# A nanobody against a VOC domain-containing protein, mutation by mutation

We start with a nanobody that rests all three CDRs against the strands and loops of a VOC domain-containing protein. Every structure and binding effect here is computed, and only experiments could confirm them.

The target: MDLFAGIPVTDLSRSAAWFDKLLGEVATFDPNDTERVWTLTDHAYVYAVVAPDDAGHGRATLFVDNLDEFLEAAAGRGVEPESSETYDNGVRKTIFRDPDGNEVGIGGGPTPENS

The starting design: EVQLVESGGGLVQPGGSLTLSCAASGSDSRIIVAAWYRQAPGKKRELVAGITLDGRTNYMDSVKGRFTISRDNAKNSVYLQMNSLRAEDTAVYYCAALVSGSGDSVYWGQGTLVTVSS

A model of the two together, with the target as the first chain:
């Protein structure tokens, strides 16, 4: 199974610059002048698509192996979360807002111990 | 290693047709998203058509209705059917793709020449 998660935006150039900062050095490809695809894994991809009527209403959550490393790297590229949550089971989620107001959550479990 | 191999270019008369093919090599490779580009002498390379894994397609305005991009996942291949060819379609055509199952995710073919001339 492969996932293509679409995020509606108003301006591809502006939004692509923001996603590049959030996701870092990953493979990207533009199949057209209204979309850009970022590689997350061999089976998971996120794309920005110009769709002004839906822009700002997107919601996606990416679950990463090491949330603290992700957040440090994103901050180093100039993007910081709007908020963070810790759920009852110790799962953490940080909320980023793209330039159109779409929600991009980055989640992670508790830092792995020697388990 | 993944390679994109283009074929199907050649000399054709105005109004004629050609089918370009692009196949990804490698036993574990899969084309995820692909596009055809073209570059005529002295001009910038331009995006001609694109196709996603879920089959959504798009075309530059000047080729809409004449060109059709398609894919065959079983053959790990992408095609460009070019109909009603015109002299301004003369260019080197390049296949480019995001490919899974490799360390380097984006690949470009070497190009195939299409010449439309009477």
């Amino acid at each position: 199974m492969d996932l293509f998660a679409g995020i509606p935006v108003t301006d591809l150039s502006r939004s692509a610059a923001w996603f590049d900062k959030l996701l870092g050095e990953v493979a990207t490809f533009d199949p057209n002048d209204t979309e850009r695809v970022w590689t997350l894994t061999d089976h998971a991809y996120v794309y920005a698509v110009v769709a002004p009527d839906d822009a700002g209403h997107g919601r996606a959550t990416l679950f990463v192996d090491n949330l603290d490393e992700f957040l440090e790297a994103a901050a180093g590229r100039g993007v910081e979360p709007e908020s963070s949550e810790t759920y009852d089971n110790g799962v953490r989620k940080t909320i980023f807002r793209d330039p159109d107001g779409n929600e991009v959550g980055i989640g992670g479990g508790p830092t792995p111990e020697n388990s | 290693e993944v390679q994109l191999v283009e074929s199907g270019g050649g000399l054709v008369q105005p109004g004629g047709s050609l089918t370009l093919s692009c196949a990804a090599s490698g036993s574990d490779s899969r084309i995820i998203v692909a596009a055809w580009y073209r570059q005529a002498p002295g001009k910038k390379r331009e995006l001609v058509a694109g196709i996603t894994l879920d089959g959504r397609t798009n075309y530059m305005d000047s080729v809409k209705g004449r060109f059709t991009i398609s894919r065959d996942n079983a053959k790990n291949s992408v095609y460009l059917q070019m109909n009603s060819l015109r002299a301004e379609d003369t260019a080197v055509y390049y296949c480019a793709a995001l490919v899974s199952g490799s360390g380097d995710s984006v690949y470009w073919g070497q190009g195939t020449l299409v010449t439309v001339s009477s």

Numbering is sequential along each chain, with no antibody scheme. The nanobody's V33, A35, A96, L98 and V106 gather around target F29, while its I32 and L53 lie against target F4. Two salt bridges join binder R30 to target D2 and binder R56 to target E35. Each design is built on the best so far, the incumbent, and compared with it.

## N58->Y

With N58->Y, predicted binding is far weaker. This CDR2 asparagine rests against target N32, and with tyrosine the nanobody cannot be placed reliably. The ring may be too bulky for that loop.

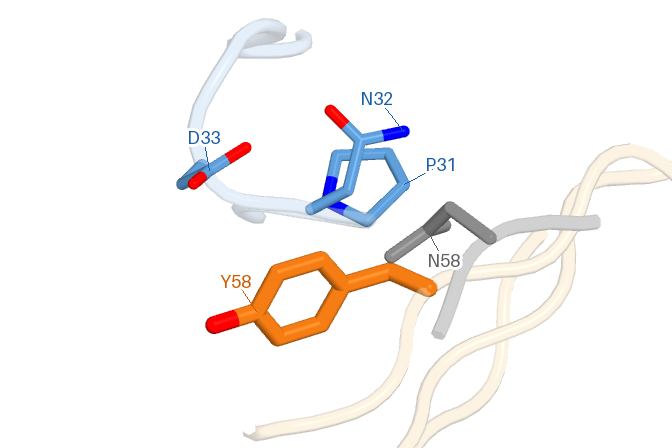
N58->Y, with the old side chain gray, the new one orange, and target P31, N32 and D33 blue. Throughout, dashed lines are the polar contacts of just the one model drawn; the text counts only contacts that most of the models share.

## N58->Y + L98->A

N58->Y + L98->A also ranks far worse. In CDR3, alanine removes most of a side chain covering target F29, V37 and Y45. No dependable pose emerges, but tyrosine alone does that, so we cannot judge the alanine.

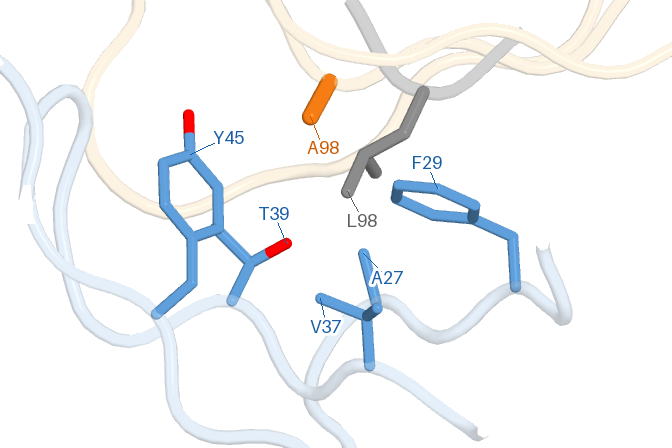
L98->A beside target F29, V37 and Y45.

## L98->I

L98->I lowers predicted affinity. Leucine's contacts with target F29, V37 and Y45 give way to an uncertain pose. Isoleucine is similarly hydrophobic but branches nearer the backbone, which suggests that shape matters here.

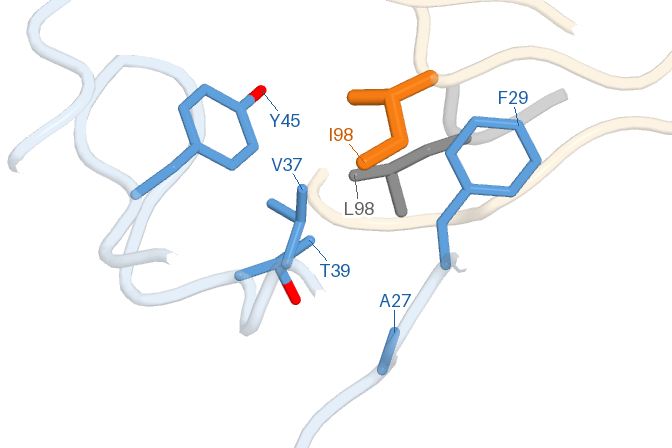
L98->I among target A27, F29, V37, T39 and Y45.

## R30->Y + A34->K

Predicted binding is much weaker for R30->Y + A34->K, both in CDR1. R30 pairs with target D2 and hydrogen-bonds to target H43 and the D42 backbone; A34 only grazes target F29. The new pose is unsettled, and either the lost salt bridge or the long, charged lysine could be responsible.

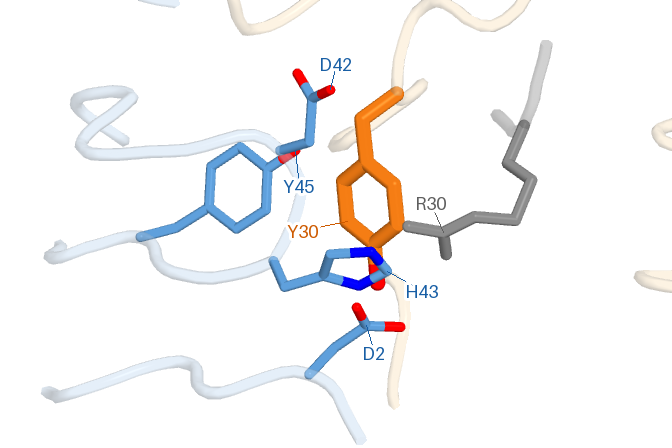
R30->Y overlaid on the earlier pose, near target D2, D42 and H43.

## V33->I + N58->S

V33->I + N58->S ranks worse. In CDR1, isoleucine keeps valine's contacts with target F4, F29, P31 and V37. Serine just brushes target P31 and N32, where asparagine sat against N32. These contacts do not tell us which mutation costs us.

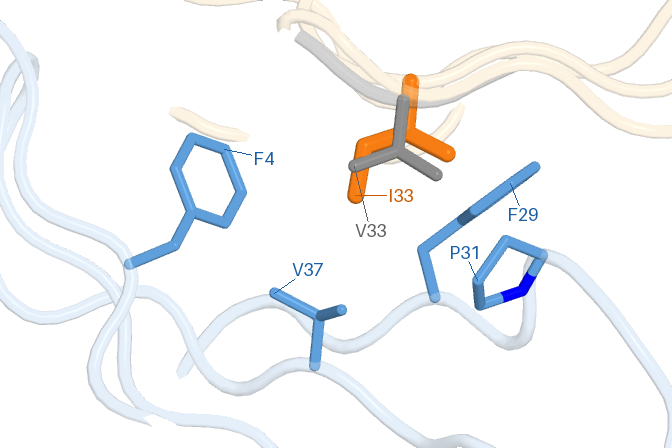
V33->I with target F4, F29, P31 and V37.

## A97->T + S100->G

The CDR3 pair A97->T + S100->G gives far lower predicted affinity. A97 lies at the edge of target F29 and S100 against target D42; afterwards, placement is unreliable. Threonine might crowd its neighbors, or glycine might loosen the loop.

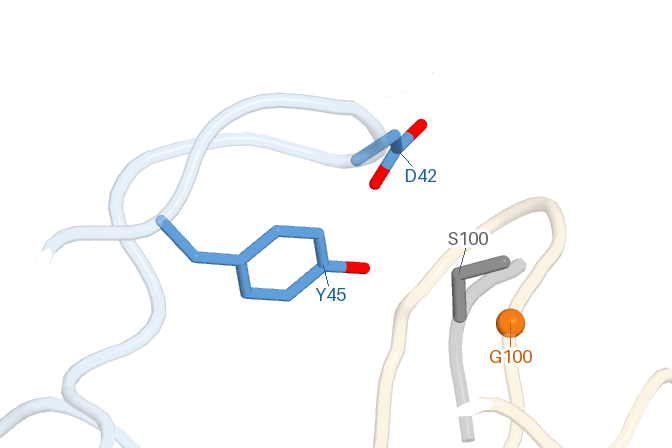
S100->G near target D42 and Y45.

## R30->L + S100->D

For R30->L + S100->D, the ranking is again far worse. Leucine cannot form arginine's salt bridge or hydrogen bonds, and aspartate puts negative charge where serine met target D42. Both plausibly suit this acidic patch poorly, though we have no trustworthy pose to check.

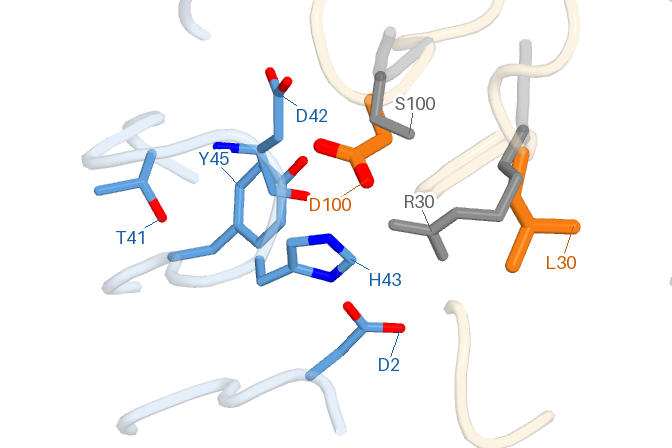
R30->L + S100->D overlaid on the earlier pose, with target D2, D42 and H43.

## R30->N + I32->V

R30->N + I32->V greatly weakens predicted binding. Asparagine lacks the charge that pairs with target D2, and valine shortens the CDR1 side chain touching target F4 and Y45. The new contacts are uncertain. Each replacement of R30 has fared badly, though always alongside another mutation.

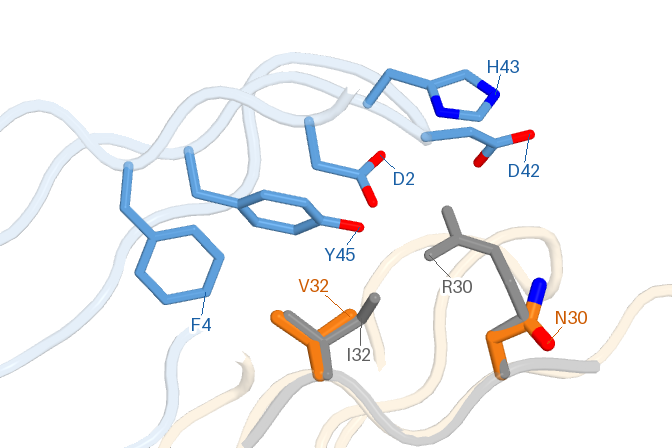
R30->N + I32->V on the earlier pose, beside target D2, F4 and Y45.

## V33->W + G101->N

V33->W + G101->N ranks far worse. Valine nestles among target F4, F29, P31 and V37, while G101 in CDR3 hardly reaches target D42. Tryptophan may overfill the site, but no clear pose results and asparagine could contribute.

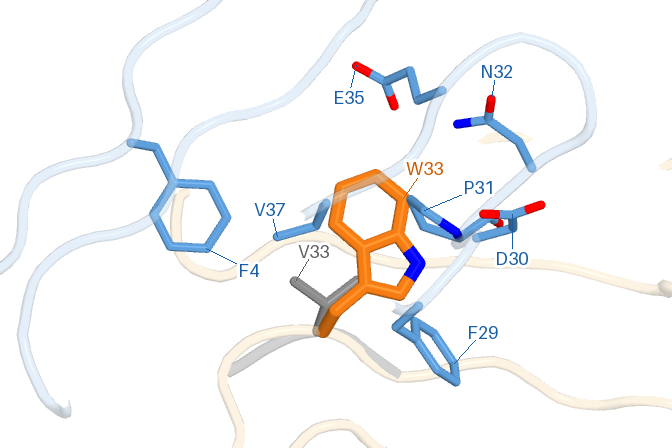
V33->W on the earlier pose, among target F4, F29, P31 and V37.

## N58->S

On its own, N58->S makes predicted binding stronger. Serine stays against target N32 and adds hydrogen bonds to it and to the target P31 backbone; binder D54 also gains contact with target F4. A short polar side chain seems to fit this loop. This design becomes the incumbent, and it points to V33->I as the liability in the earlier pair.

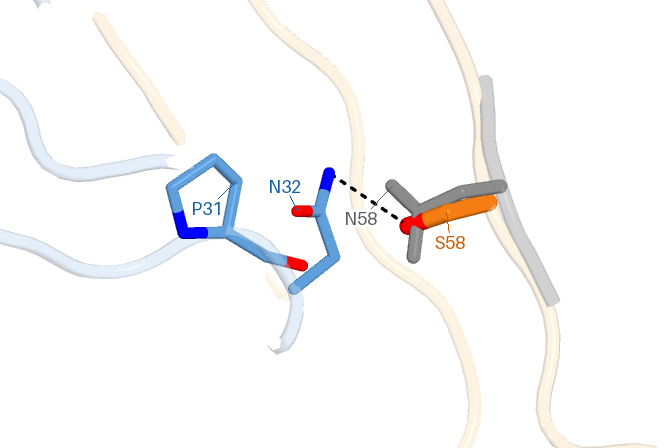
N58->S beside target P31 and N32.

## I32->F + D54->W

Predicted affinity falls steeply with I32->F + D54->W. In the incumbent, I32 meets target Y45, and D54 in CDR2 meets target F4. There may be too little room for the added rings, but the pose is too doubtful to say where.

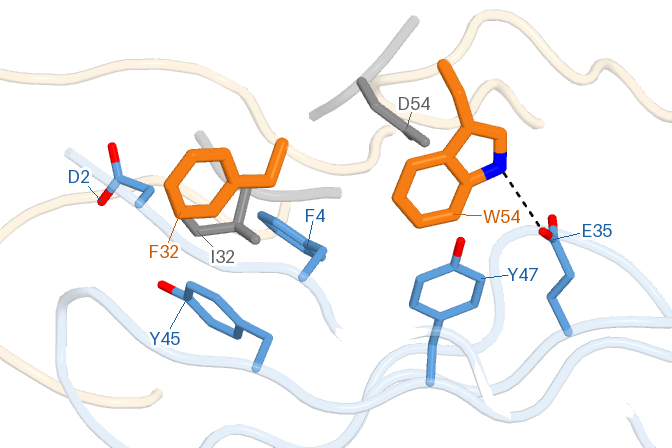
I32->F + D54->W with target F4, Y45 and Y47.

## S58->Q

S58->Q ranks far worse. Serine hydrogen-bonds to target N32 and the P31 backbone, whereas glutamine yields no reliable arrangement. Polarity alone seems insufficient: serine outranks asparagine, and the larger glutamine and tyrosine both fare badly.

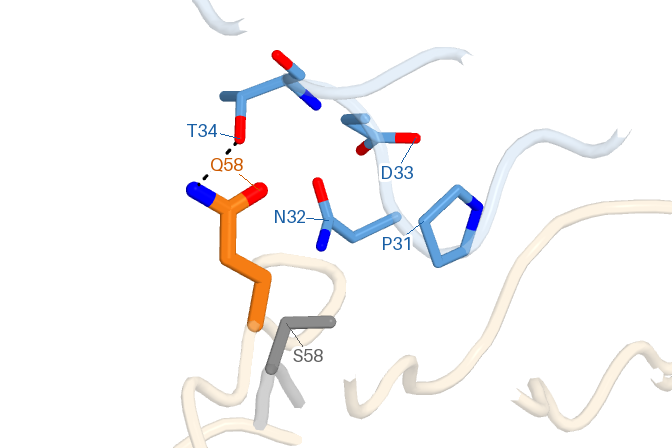
S58->Q beside target P31, N32, D33 and T34.

## G50->M + R56->M

In CDR2, G50->M + R56->M leaves predicted binding much weaker. G50 skims target P31, while R56 pairs with target E35 and both leans on and hydrogen-bonds to target Y47. With the new pose unresolved, added bulk and lost charge are both possible causes.

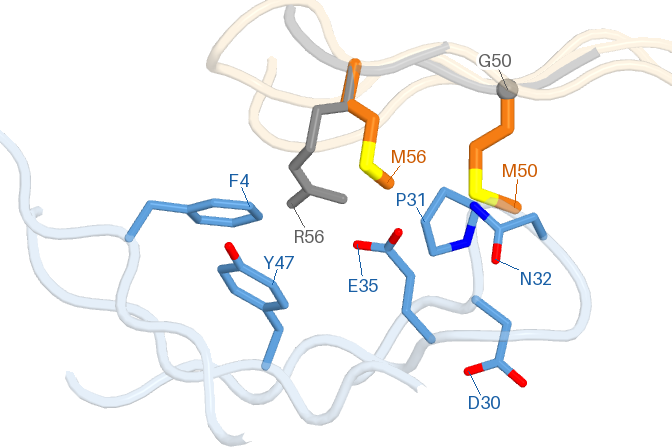
G50->M + R56->M on the earlier pose, with target P31, E35 and Y47.

## L53->F + S102->Y

Predicted affinity is higher with L53->F + S102->Y. In CDR2, the incumbent's leucine touches target D2; phenylalanine instead lies against target F4 and Y47, aromatic partners that should suit a ring. Binder I32 regains target F4, while T52 and D54 lose it and V33 loses target P31. Position 102 in CDR3 has no consistent target contact either way. F53 is the likelier contributor, though it is not isolated, and both mutations carry forward.

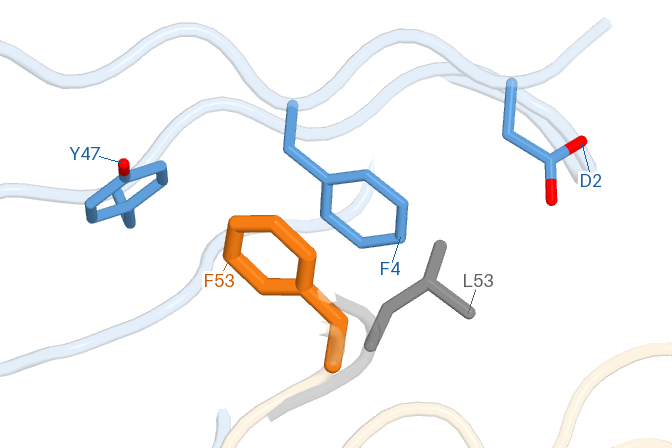
L53->F with target D2, F4 and Y47.

## F53->G

F53->G ranks worse. The ring's packing against target F4 and Y47 shrinks to a glancing contact with F4. Binder R56 recovers target Y47, and binder V33 trades target V37 for P31, apparently without compensating. This supports a role for the ring.

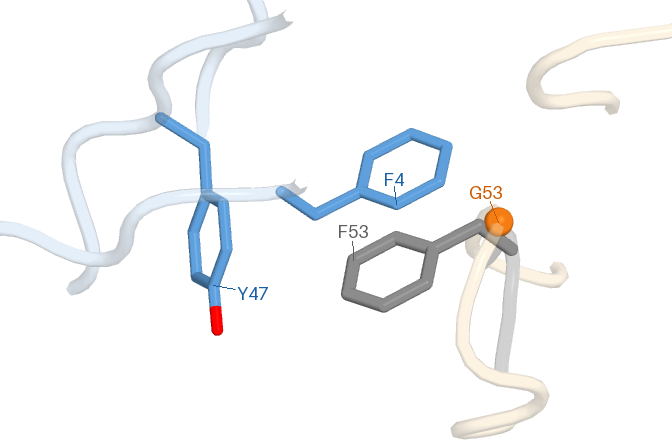
F53->G beside target F4 and Y47.

## S100->F

S100->F makes predicted binding far weaker. Serine here only brushes target D42 and Y45. Phenylalanine presses against target D42 and H43, but binder R30 loses its hydrogen bond to the D42 backbone. The added packing may come at the expense of a more useful polar arrangement.

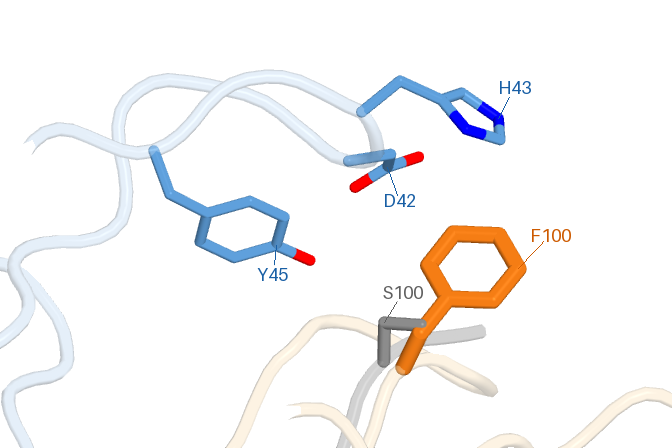
S100->F with target D42, H43 and Y45.

## V33->D + D104->A

V33->D + D104->A ranks better. In CDR3, D104 touches target T39 and Y45 and hydrogen-bonds to the latter, but sits near the negative charge of target D42. Alanine keeps only T39 and may relieve that repulsion.

At binder position 33, aspartate keeps target F29 and swaps V37 for P31, yet brings a like charge near target E35. Binder L98 also loses target Y45. The contacts offer no clear reason for aspartate to help, and neither mutation is tested alone. Both enter the incumbent.

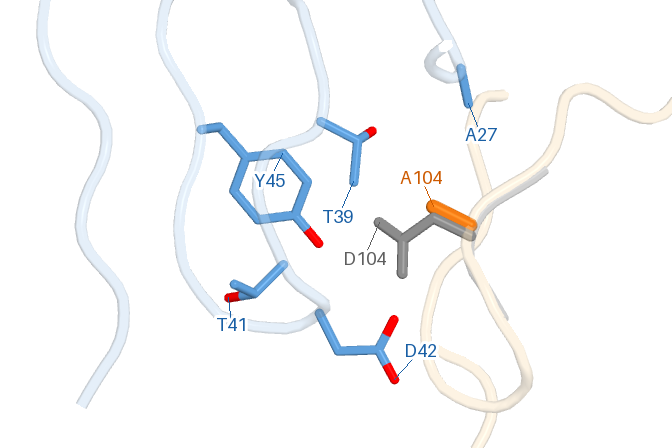
D104->A near target T39, D42 and Y45.

## G50->I + A97->L

With G50->I + A97->L, predicted affinity is far lower. G50 and A97 make only faint contact with target P31 and F29, respectively, and their replacements leave the complex poorly defined. Larger side chains may crowd the interface or the nanobody itself.

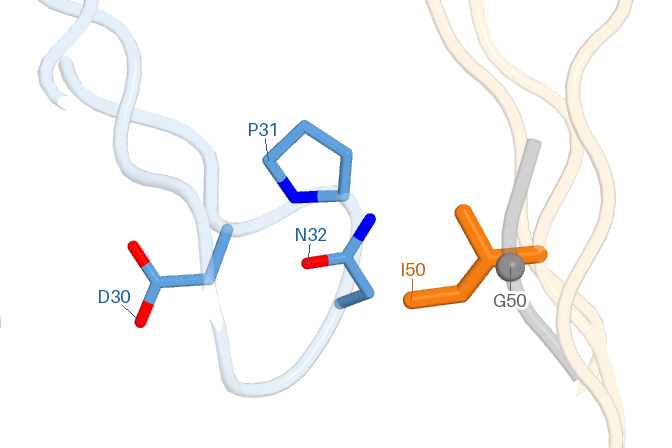
G50->I beside target D30, P31 and N32.

## The design with V33->D + L53->F + N58->S + S102->Y + D104->A

Our best design overall carries these mutations, ranks far better than the start, and has a confidently predicted interface.

Its sequence: EVQLVESGGGLVQPGGSLTLSCAASGSDSRIIDAAWYRQAPGKKRELVAGITFDGRTSYMDSVKGRFTISRDNAKNSVYLQMNSLRAEDTAVYYCAALVSGYGASVYWGQGTLVTVSS

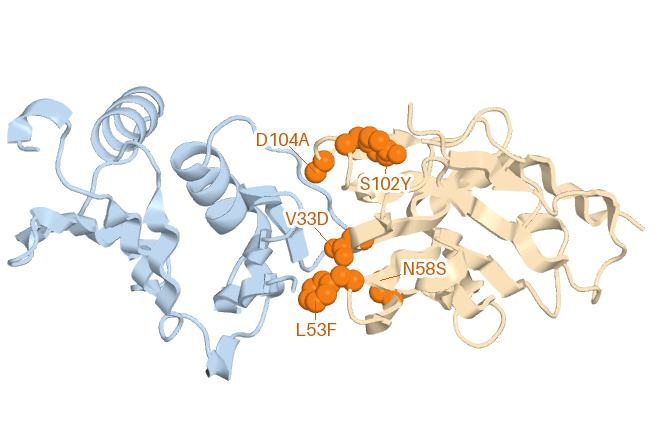
The whole final complex, with the target pale blue, the binder pale orange, and side chains that differ from the start as orange spheres.

So what does this target want? The predictions favor hydrophobic cover for its aromatic residues: binder A35, A96, L98 and V106 around target F29, I32 against target F4 and Y45, and F53 against target F4 and Y47. Leucine is preferred to isoleucine at 98. They also favor a small polar serine at 58, beside target N32, and keeping R30 and R56 opposite target D2 and E35.

The case for those arginines rests on paired mutations, as does the case for a neutral alanine at 104 and for accepting aspartate at 33. The predictions disfavor long or bulky side chains at 58, phenylalanine at 100 and glycine at 53. More tentatively, they discourage extra bulk at 33, 50 and 97, and negative charge near target D42.